# A nanobody against a Streptomyces response regulatory domain

The target is a response regulatory domain-containing protein from Streptomyces, possibly a single domain of it: MITVLLVATDEEAVVLREHIHRNPHFRVISHTPSPRLALAQAHVLLPDVAVLDPSMNGDSDPAVLFTGLRALAPPSGVILRTTPATADFPELGDVLEEGAVHRAPRDDENSLMEALITIGRRRESCDPDR

The starting nanobody (VHH) was: QVQLQESGGGLVQAGGSLRLSCAASAAVSNIVFYGWYRQAPGKERAAAAAADSDDNTVAADSVKGRFTISRDNAKNTVYLQMNSLKPEDTAVYYCAAFYAAGPPRLYWGQGTQVTVSS

The predicted pose of the binder on its target:
């Protein structure tokens, strides 16, 4: 079971939850439109992955959100849902190179589930037999 | 550089209450989120409760309904009210605050011991 925190508006979270729950290996354990509350929730709930949607509140610097998620112990995976117009999170460089952050274009219907499966395989591969 | 200093720890009987305080050297009104973490003997440090900059709170299931996190911006202090304490609450408690200035980072206090006797 891979736990998911959604950072999106309530309206988008309904759609995303329905999509994610089509695969029973994933469970959305919380959602919020607020990046700041998402950070507090993530530190307490320790989700396996956080899904960041462009609909989330724009009042926070994206670098703050990503830096805060990187400070989790154990760290969560991050899926950044992107659009062509708003794809740029310039503080992502080092985090992307660690393989902990995946881009999922919103206009690619399969991208979110593919990213979730990739993160799920990675966490399973931390099995001692590997 | 932000400094956090915890106080209020000690020995308490099961069923009792304690209030932990955390004085900050930077304005707590400027934090992204703040939290109280604990580390029991032989365990990893884990968050007990946290709150965002609008004071919306979240708590671990093990302490939900018993622990309340808060802050006082005028006193520049973060609090943890702990009620109905249990022996399994015995741990070193750490205040933490995430400040966006900077580079953004999480700052930690030195820790305060809470011991709950049966």

Numbering runs sequentially along each chain, not by an antibody scheme, and every mutation is in the nanobody. All structures and binding outcomes here were computed, not measured.

The site centred on a target helix running through R36 to V44. From the nanobody's CDR1, F33 lay against target L39, A40 and H43, while V32 met target R36 and V64. In CDR2, A50, D52, N56 and V58 lined the same helix, and S53 hydrogen-bonded to target R36. Framework Y37 hydrogen-bonded to target H43, and framework A47 rested on target V44. CDR3 residues F98, A100 and P104 covered a neighbouring patch around target V64.

## CDR1 and CDR2 along the helix

The first variant combined F33→W, D52→M and N56→V, and was predicted to bind far worse than the starting design. F33 had covered target L39, A40 and H43, while D52 and N56 both met target L37. Tryptophan may have been too broad for that spot, but the variant had no reliable pose in which to check.

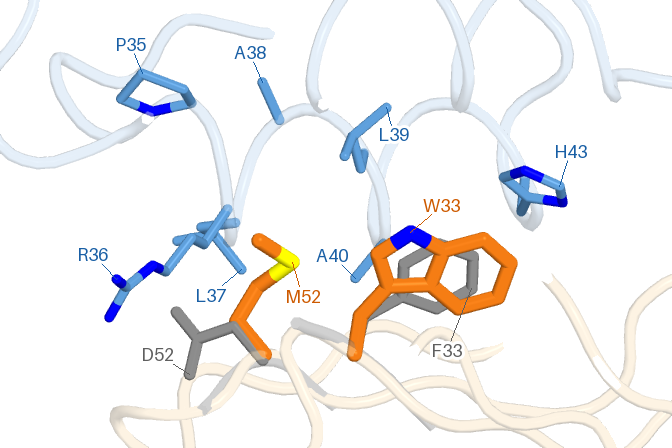
F33→W and D52→M overlaid on the earlier pose near target R36, L37, L39 and H43, with old side chains gray, new ones orange and target residues blue. Only one of the repeated predictions is pictured each time, with dashes for its possible hydrogen bonds; the text counts only contacts that most of the models share.

A50→Y, A51→Y, V58→F and L106→H together gave a large predicted loss. A50 and V58 had both rested on target A40, and A51 had grazed it. Small side chains let a helix approach closely, so introducing rings here plausibly crowded it. No dependable complex emerged.

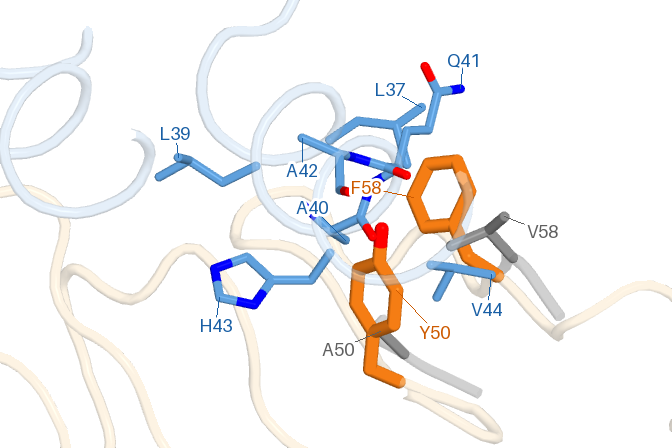
V58→F and A50→Y superimposed on the earlier pose beside target A40, Q41 and V44.

With V32→I, F33→L, N56→H and L106→F, predicted affinity was essentially unchanged, so the starting design remained the current lead. L33 kept the phenylalanine's contacts, suggesting that an aromatic ring was not essential there. I32 only brushed target L39 and V64, and H56 loosened its hold on target L37. F106 settled against target H43 and A71, perhaps offsetting those losses.

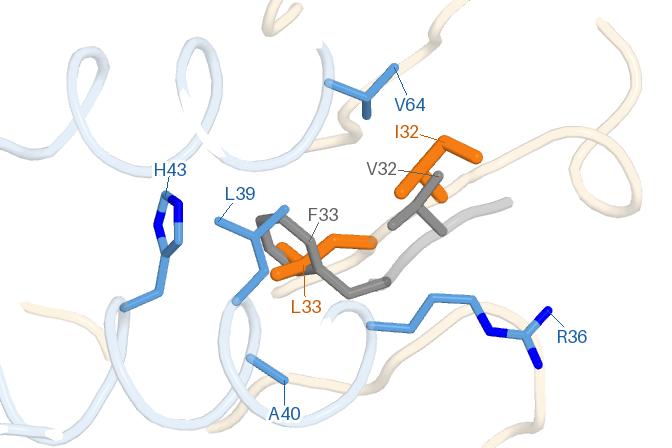
F33→L and V32→I with target R36, L39, A40, H43 and V64.

## The patch around target V64 and its neighbours

Pairing V32→D with A100→I made predicted binding much weaker. Both original residues had touched target V64. Aspartate might have paired with target R36, but a charge is costly to bury beside a hydrophobic residue, and isoleucine needs more room than alanine. With the pose uncertain, either could have been responsible.

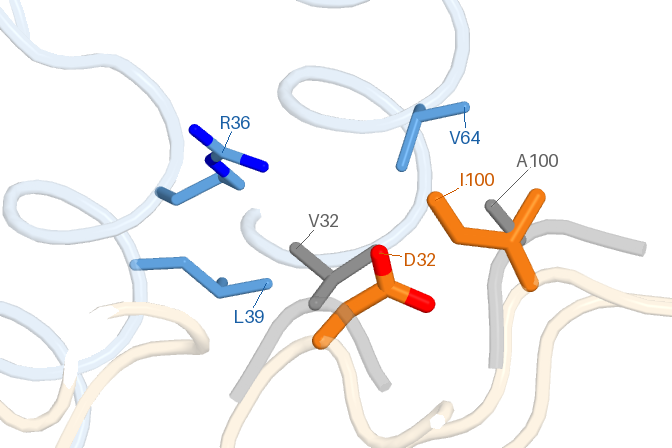
V32→D and A100→I near target R36, L39 and V64.

A variant carrying V28→T, D55→G and F98→I ranked far lower and could not be placed reliably. Of these positions, only F98 had made steady contact, spanning target V64, T67 and G68. Losing its flat ring was a likely cause, although glycine could also have loosened CDR2.

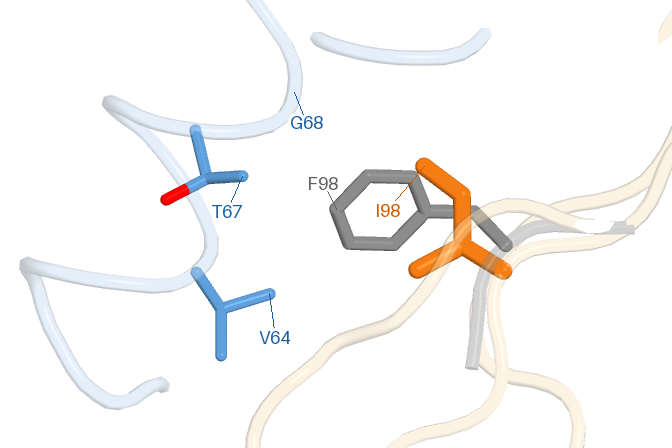
F98→I laid over the earlier pose beside target V64, T67 and G68.

## Nanobody residues around target A40

F33→Y with V58→A brought a steep predicted loss. Tyrosine added a hydroxyl to a ring that had lain against target L39, A40 and H43, while alanine removed much of the side chain that had reached target Q41 and V44. An unsatisfied polar group or a cavity could explain the result, but no trustworthy pose distinguished them.

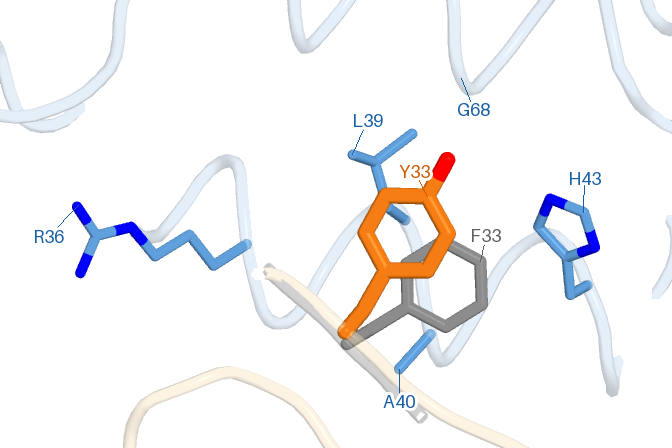
F33→Y overlaid on the earlier pose among target L39, A40 and H43.

Predicted affinity was also far lower for V32→G, F33→N, S53→D and P104→S, which left the binding mode unresolved. The set stripped hydrophobic surface from positions facing target L39 and V64, and replaced the serine that had bonded to target R36. Any attraction between aspartate and that arginine apparently did not compensate.

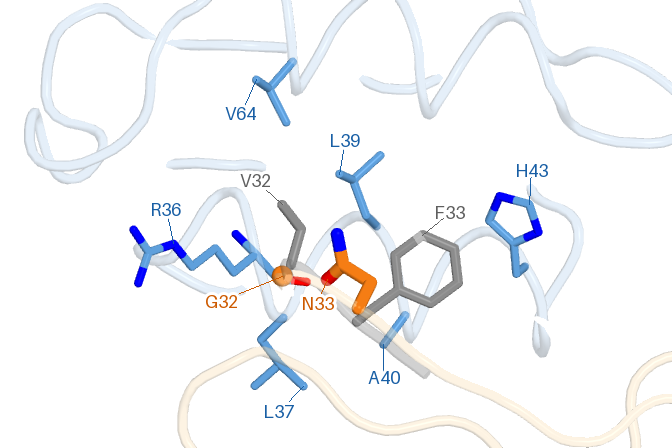
F33→N and V32→G superimposed on the earlier pose near target R36, L39, H43 and V64.

The combination F33→L, D52→N and V58→S was predicted to bind much worse, with no settled pose. Leucine at 33 had been tolerated earlier, which shifted suspicion to the other mutations. Asparagine kept the aspartate's shape, whereas serine put a small polar group where valine had covered target A40, Q41 and V44.

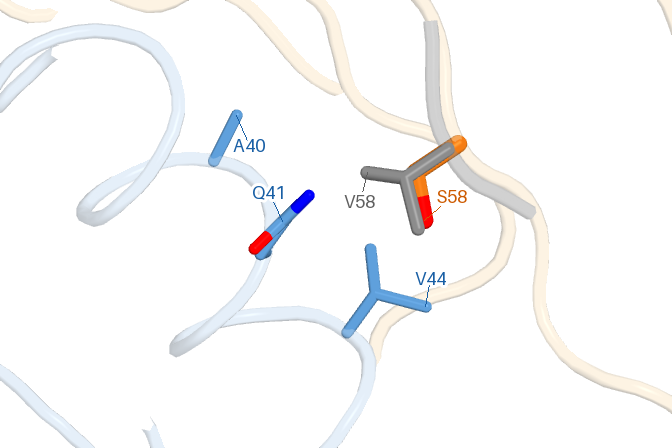
V58→S laid over the earlier pose beside target A40, Q41 and V44.

## Loop positions outside the contact surface

I31→A and R105→K produced a predicted gain, and this variant became the current lead. Neither position touched the target steadily before or after, and nanobody V32, F98 and P104 all lost contact with target V64. The contacts did not explain the gain, though an indirect effect on loop shape was possible.

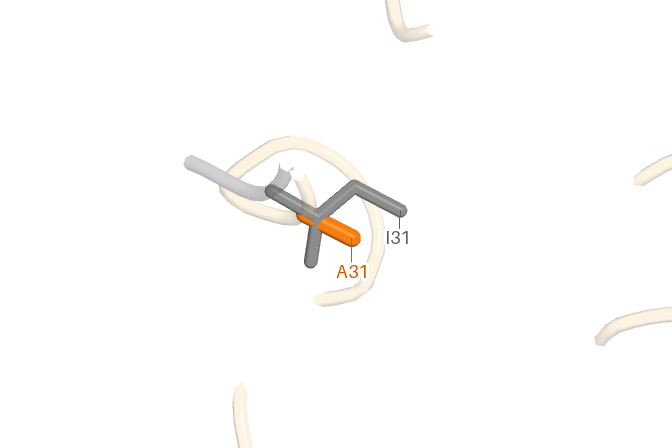
I31→A, with no target residue near enough to be drawn.

## CDR2 from target R36 to V44

Built on this lead, D52→I, S53→L, V58→I and L106→I ranked far lower. Leucine could not supply the serine's hydrogen bond to target R36, and isoleucine added bulk where V58 already met the helix. The pose was too uncertain to assign blame, but simply making this face more hydrophobic did not appear to help.

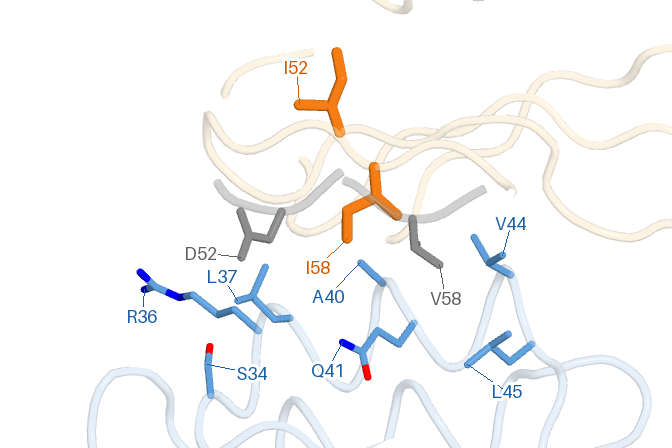
V58→I and D52→I alongside target R36, L37, A40, Q41 and V44.

Predicted binding was far weaker after S53→Y, V58→H and A59→K. Rings replaced the small residues facing target R36 and V44, and a long charged side chain replaced an alanine that had just reached target V44. Crowding was a reasonable guess, though no reliable structure confirmed it.

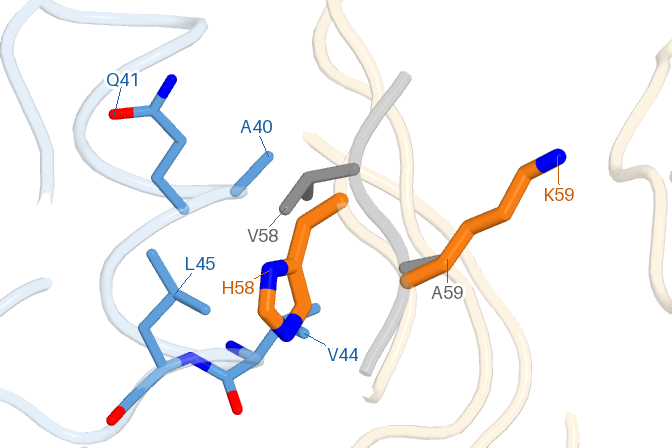
V58→H and A59→K overlaid on the earlier pose near target A40, Q41, V44 and L45.

V32→G, D52→M, S53→Y and V58→Q likewise gave a large predicted loss and an unclear pose. The side chains at 32, 52 and 53 had all engaged target R36, so its surroundings changed wholesale. Glutamine also put a polar amide where valine had met target A40 and V44.

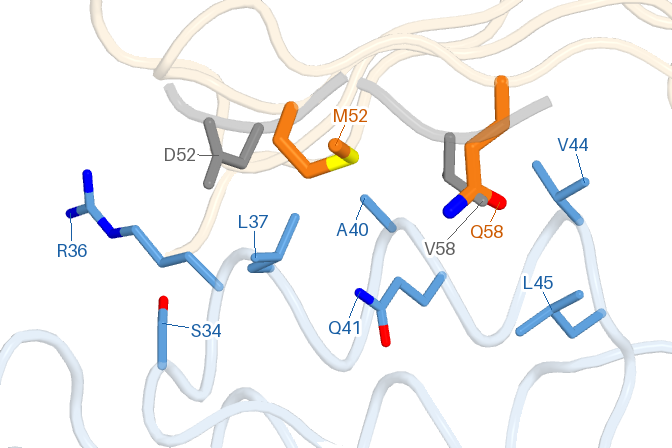
D52→M and V58→Q with target R36, L37, A40, Q41 and V44.

## CDR1 and CDR3 between target L39 and G68

The variant with F33→P, V58→F and F98→A ranked far below the current lead and had no convincing placement. Proline restricts the backbone and offered little cover for target L39 and H43, while alanine removed the ring that had rested on target G68. V58→F had already appeared in a large predicted loss.

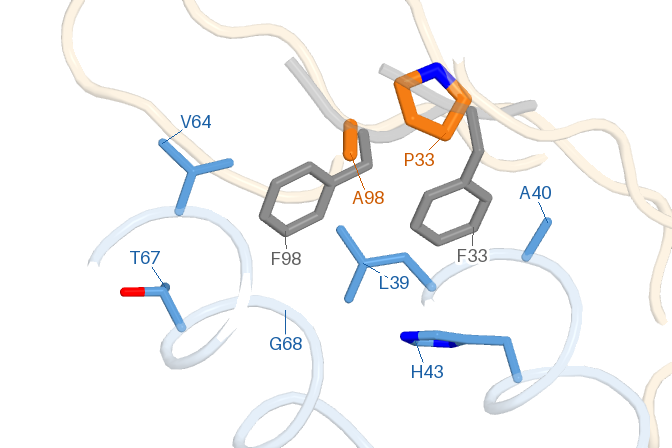
F33→P and F98→A superimposed on the earlier pose near target L39, H43, V64 and G68.

F33→I, D52→F and F98→L were together predicted to bind much worse. Isoleucine branches next to the backbone and may have fitted target L39, A40 and H43 less easily than leucine had. The variant also put a ring beside target R36 and L37 and removed the one at 98. Without a firm pose, these effects could not be separated.

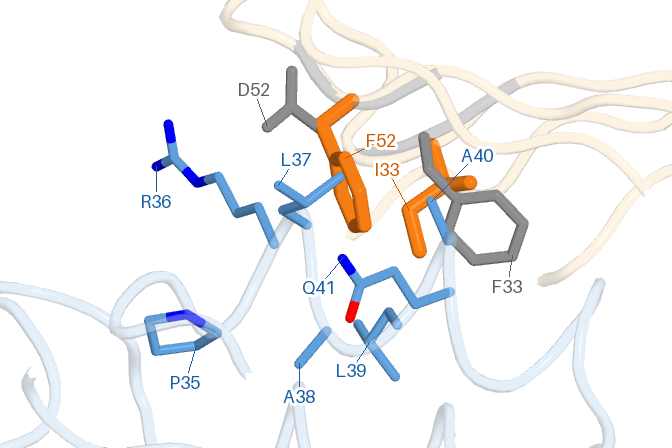
F33→I and D52→F laid over the earlier pose along target R36, L37, L39 and A40.

V32→W, F33→M and A59→V raised predicted affinity, making this variant the current lead. V32 had touched only target R36, but W32 spread across target P35, R36, V64 and L65. Flexible M33 preserved the phenylalanine's contacts, and V59 still only grazed target V44. Nanobody F98 and P104 regained target V64, and F98 also reached target L39. The broader hydrophobic cover was a plausible reason, although no mutation was tested alone.

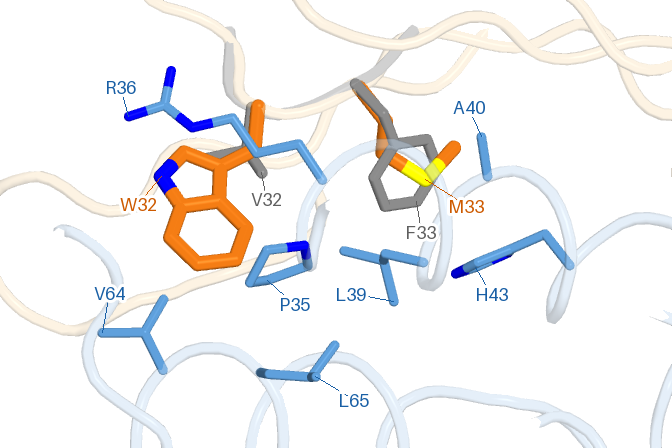
V32→W and F33→M with target P35, R36, L39, H43, V64 and L65.

## The surroundings of target R36

Next came W32→V, M33→F, D52→I and F98→Y, which ranked higher and took over as the current lead. Positions 32 and 33 returned to their starting residues, while V59 stayed. F33 held the same contacts as methionine. V32 gave up the tryptophan's wide reach, but its backbone and that of nanobody A31 now hydrogen-bonded to target R36. I52 lay against target R36 and L37 as aspartate had, perhaps better matching the leucine and the arginine's nonpolar stem. Nanobody V58 extended to target L45.

There were apparent costs too. Y98 kept only target L39, P104 left target V64, Y37 no longer packed against target H43, and S53 lost its hydrogen bond. Nanobody R71 also came near target R36, a like charge. D52→I had earlier been part of a large predicted loss, which showed how much the accompanying mutations could matter.

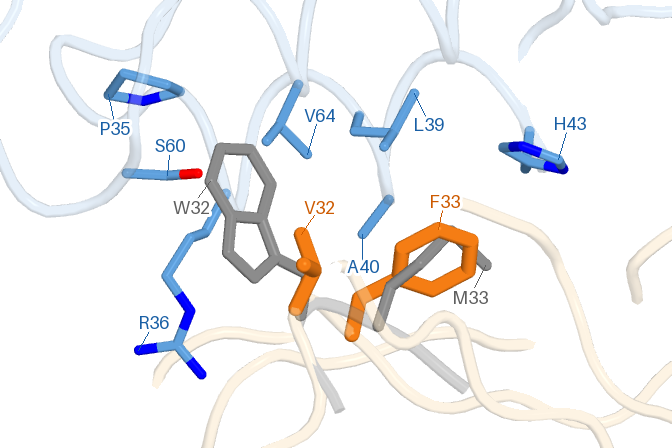
W32→V and M33→F near target P35, R36, L39, H43 and V64.

V32→T, A50→V and N56→E lowered predicted affinity and were not kept. T32 retained the valine's interactions with target R36, E56 still met target L37, and V50 touched target V44 as well as A40. The backbone of nanobody I52 gained a hydrogen bond to target R36 and nanobody R71 no longer sat close to that charge, but V58 lost target L45. Much of this looked favourable, so the contacts explained little. Extra bulk at 50 or a charge beside the leucine may have cost more.

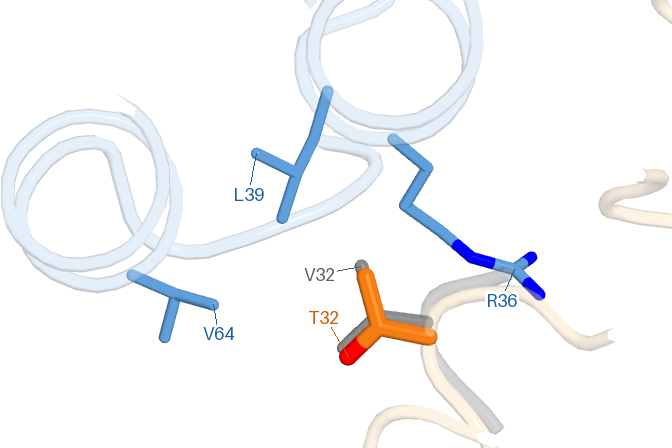
V32→T beside target R36, L39 and V64.

F33→Y, A51→S and N56→F gave much weaker predicted binding and no dependable pose. Hydroxyls were added at positions facing target A40, and a ring replaced the asparagine against target L37. Both variants containing Y33 had fared badly, consistent with a poorly accommodated hydroxyl, though neither isolated it.

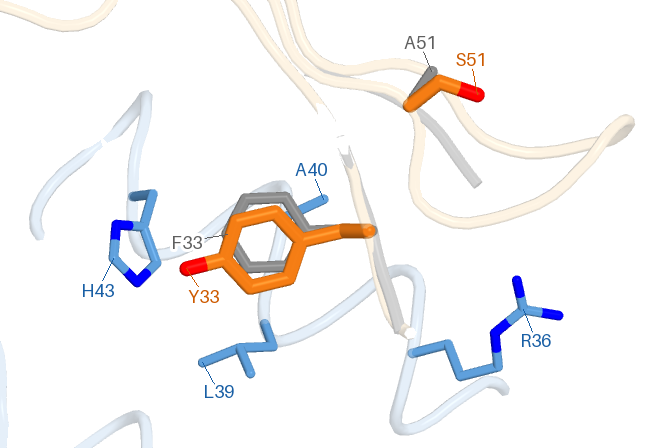
F33→Y and A51→S overlaid on the earlier pose near target R36, L39, A40 and H43.

## What the target asks of a binder

The best design overall carried I31→A, D52→I, A59→V, F98→Y and R105→K. It was predicted to bind far better than the starting nanobody, with a confidently modelled interface: QVQLQESGGGLVQAGGSLRLSCAASAAVSNAVFYGWYRQAPGKERAAAAAAISDDNTVVADSVKGRFTISRDNAKNTVYLQMNSLKPEDTAVYYCAAYYAAGPPKLYWGQGTQVTVSS

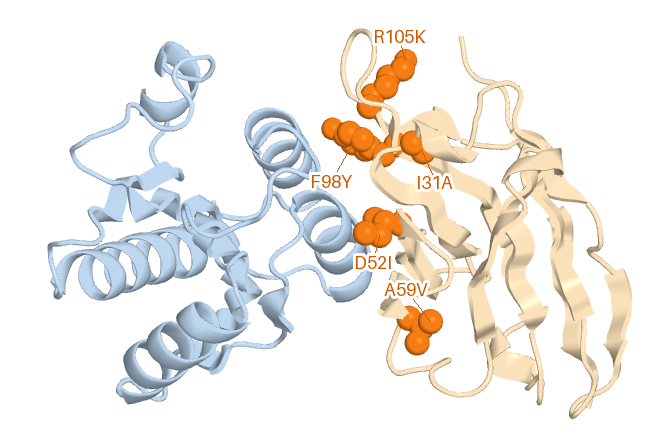
The final complex, with the target pale blue, the nanobody pale orange and side chains that differ from the start as orange spheres.

The predictions favoured a close, largely hydrophobic fit along the target helix from R36 to L45. Nanobody position 33, over target L39, A40 and H43, suited phenylalanine, with methionine or leucine tolerated in some combinations. Compact A47, A50 and V58 covered target A40 and V44. Every variant that replaced V58 ranked far lower, although each carried other mutations too.

At target R36, the best prediction combined backbone hydrogen bonds from nanobody A31 and V32 with packing from V32 and I52. Tryptophan at 32 offered another route, reaching toward target V64. Nanobody I52 and N56 covered target L37, Y37 kept its hydrogen bond to target H43, and A100 held target V64. Position 98 appeared to need an aromatic ring, either phenylalanine or tyrosine.

The predictions argued against polar residues, larger rings, proline or isoleucine at 33, glycine or aspartate at 32, added bulk at 50, and replacing S53 or V58. Because mutations always came in groups, these are computed tendencies rather than rules for single residues.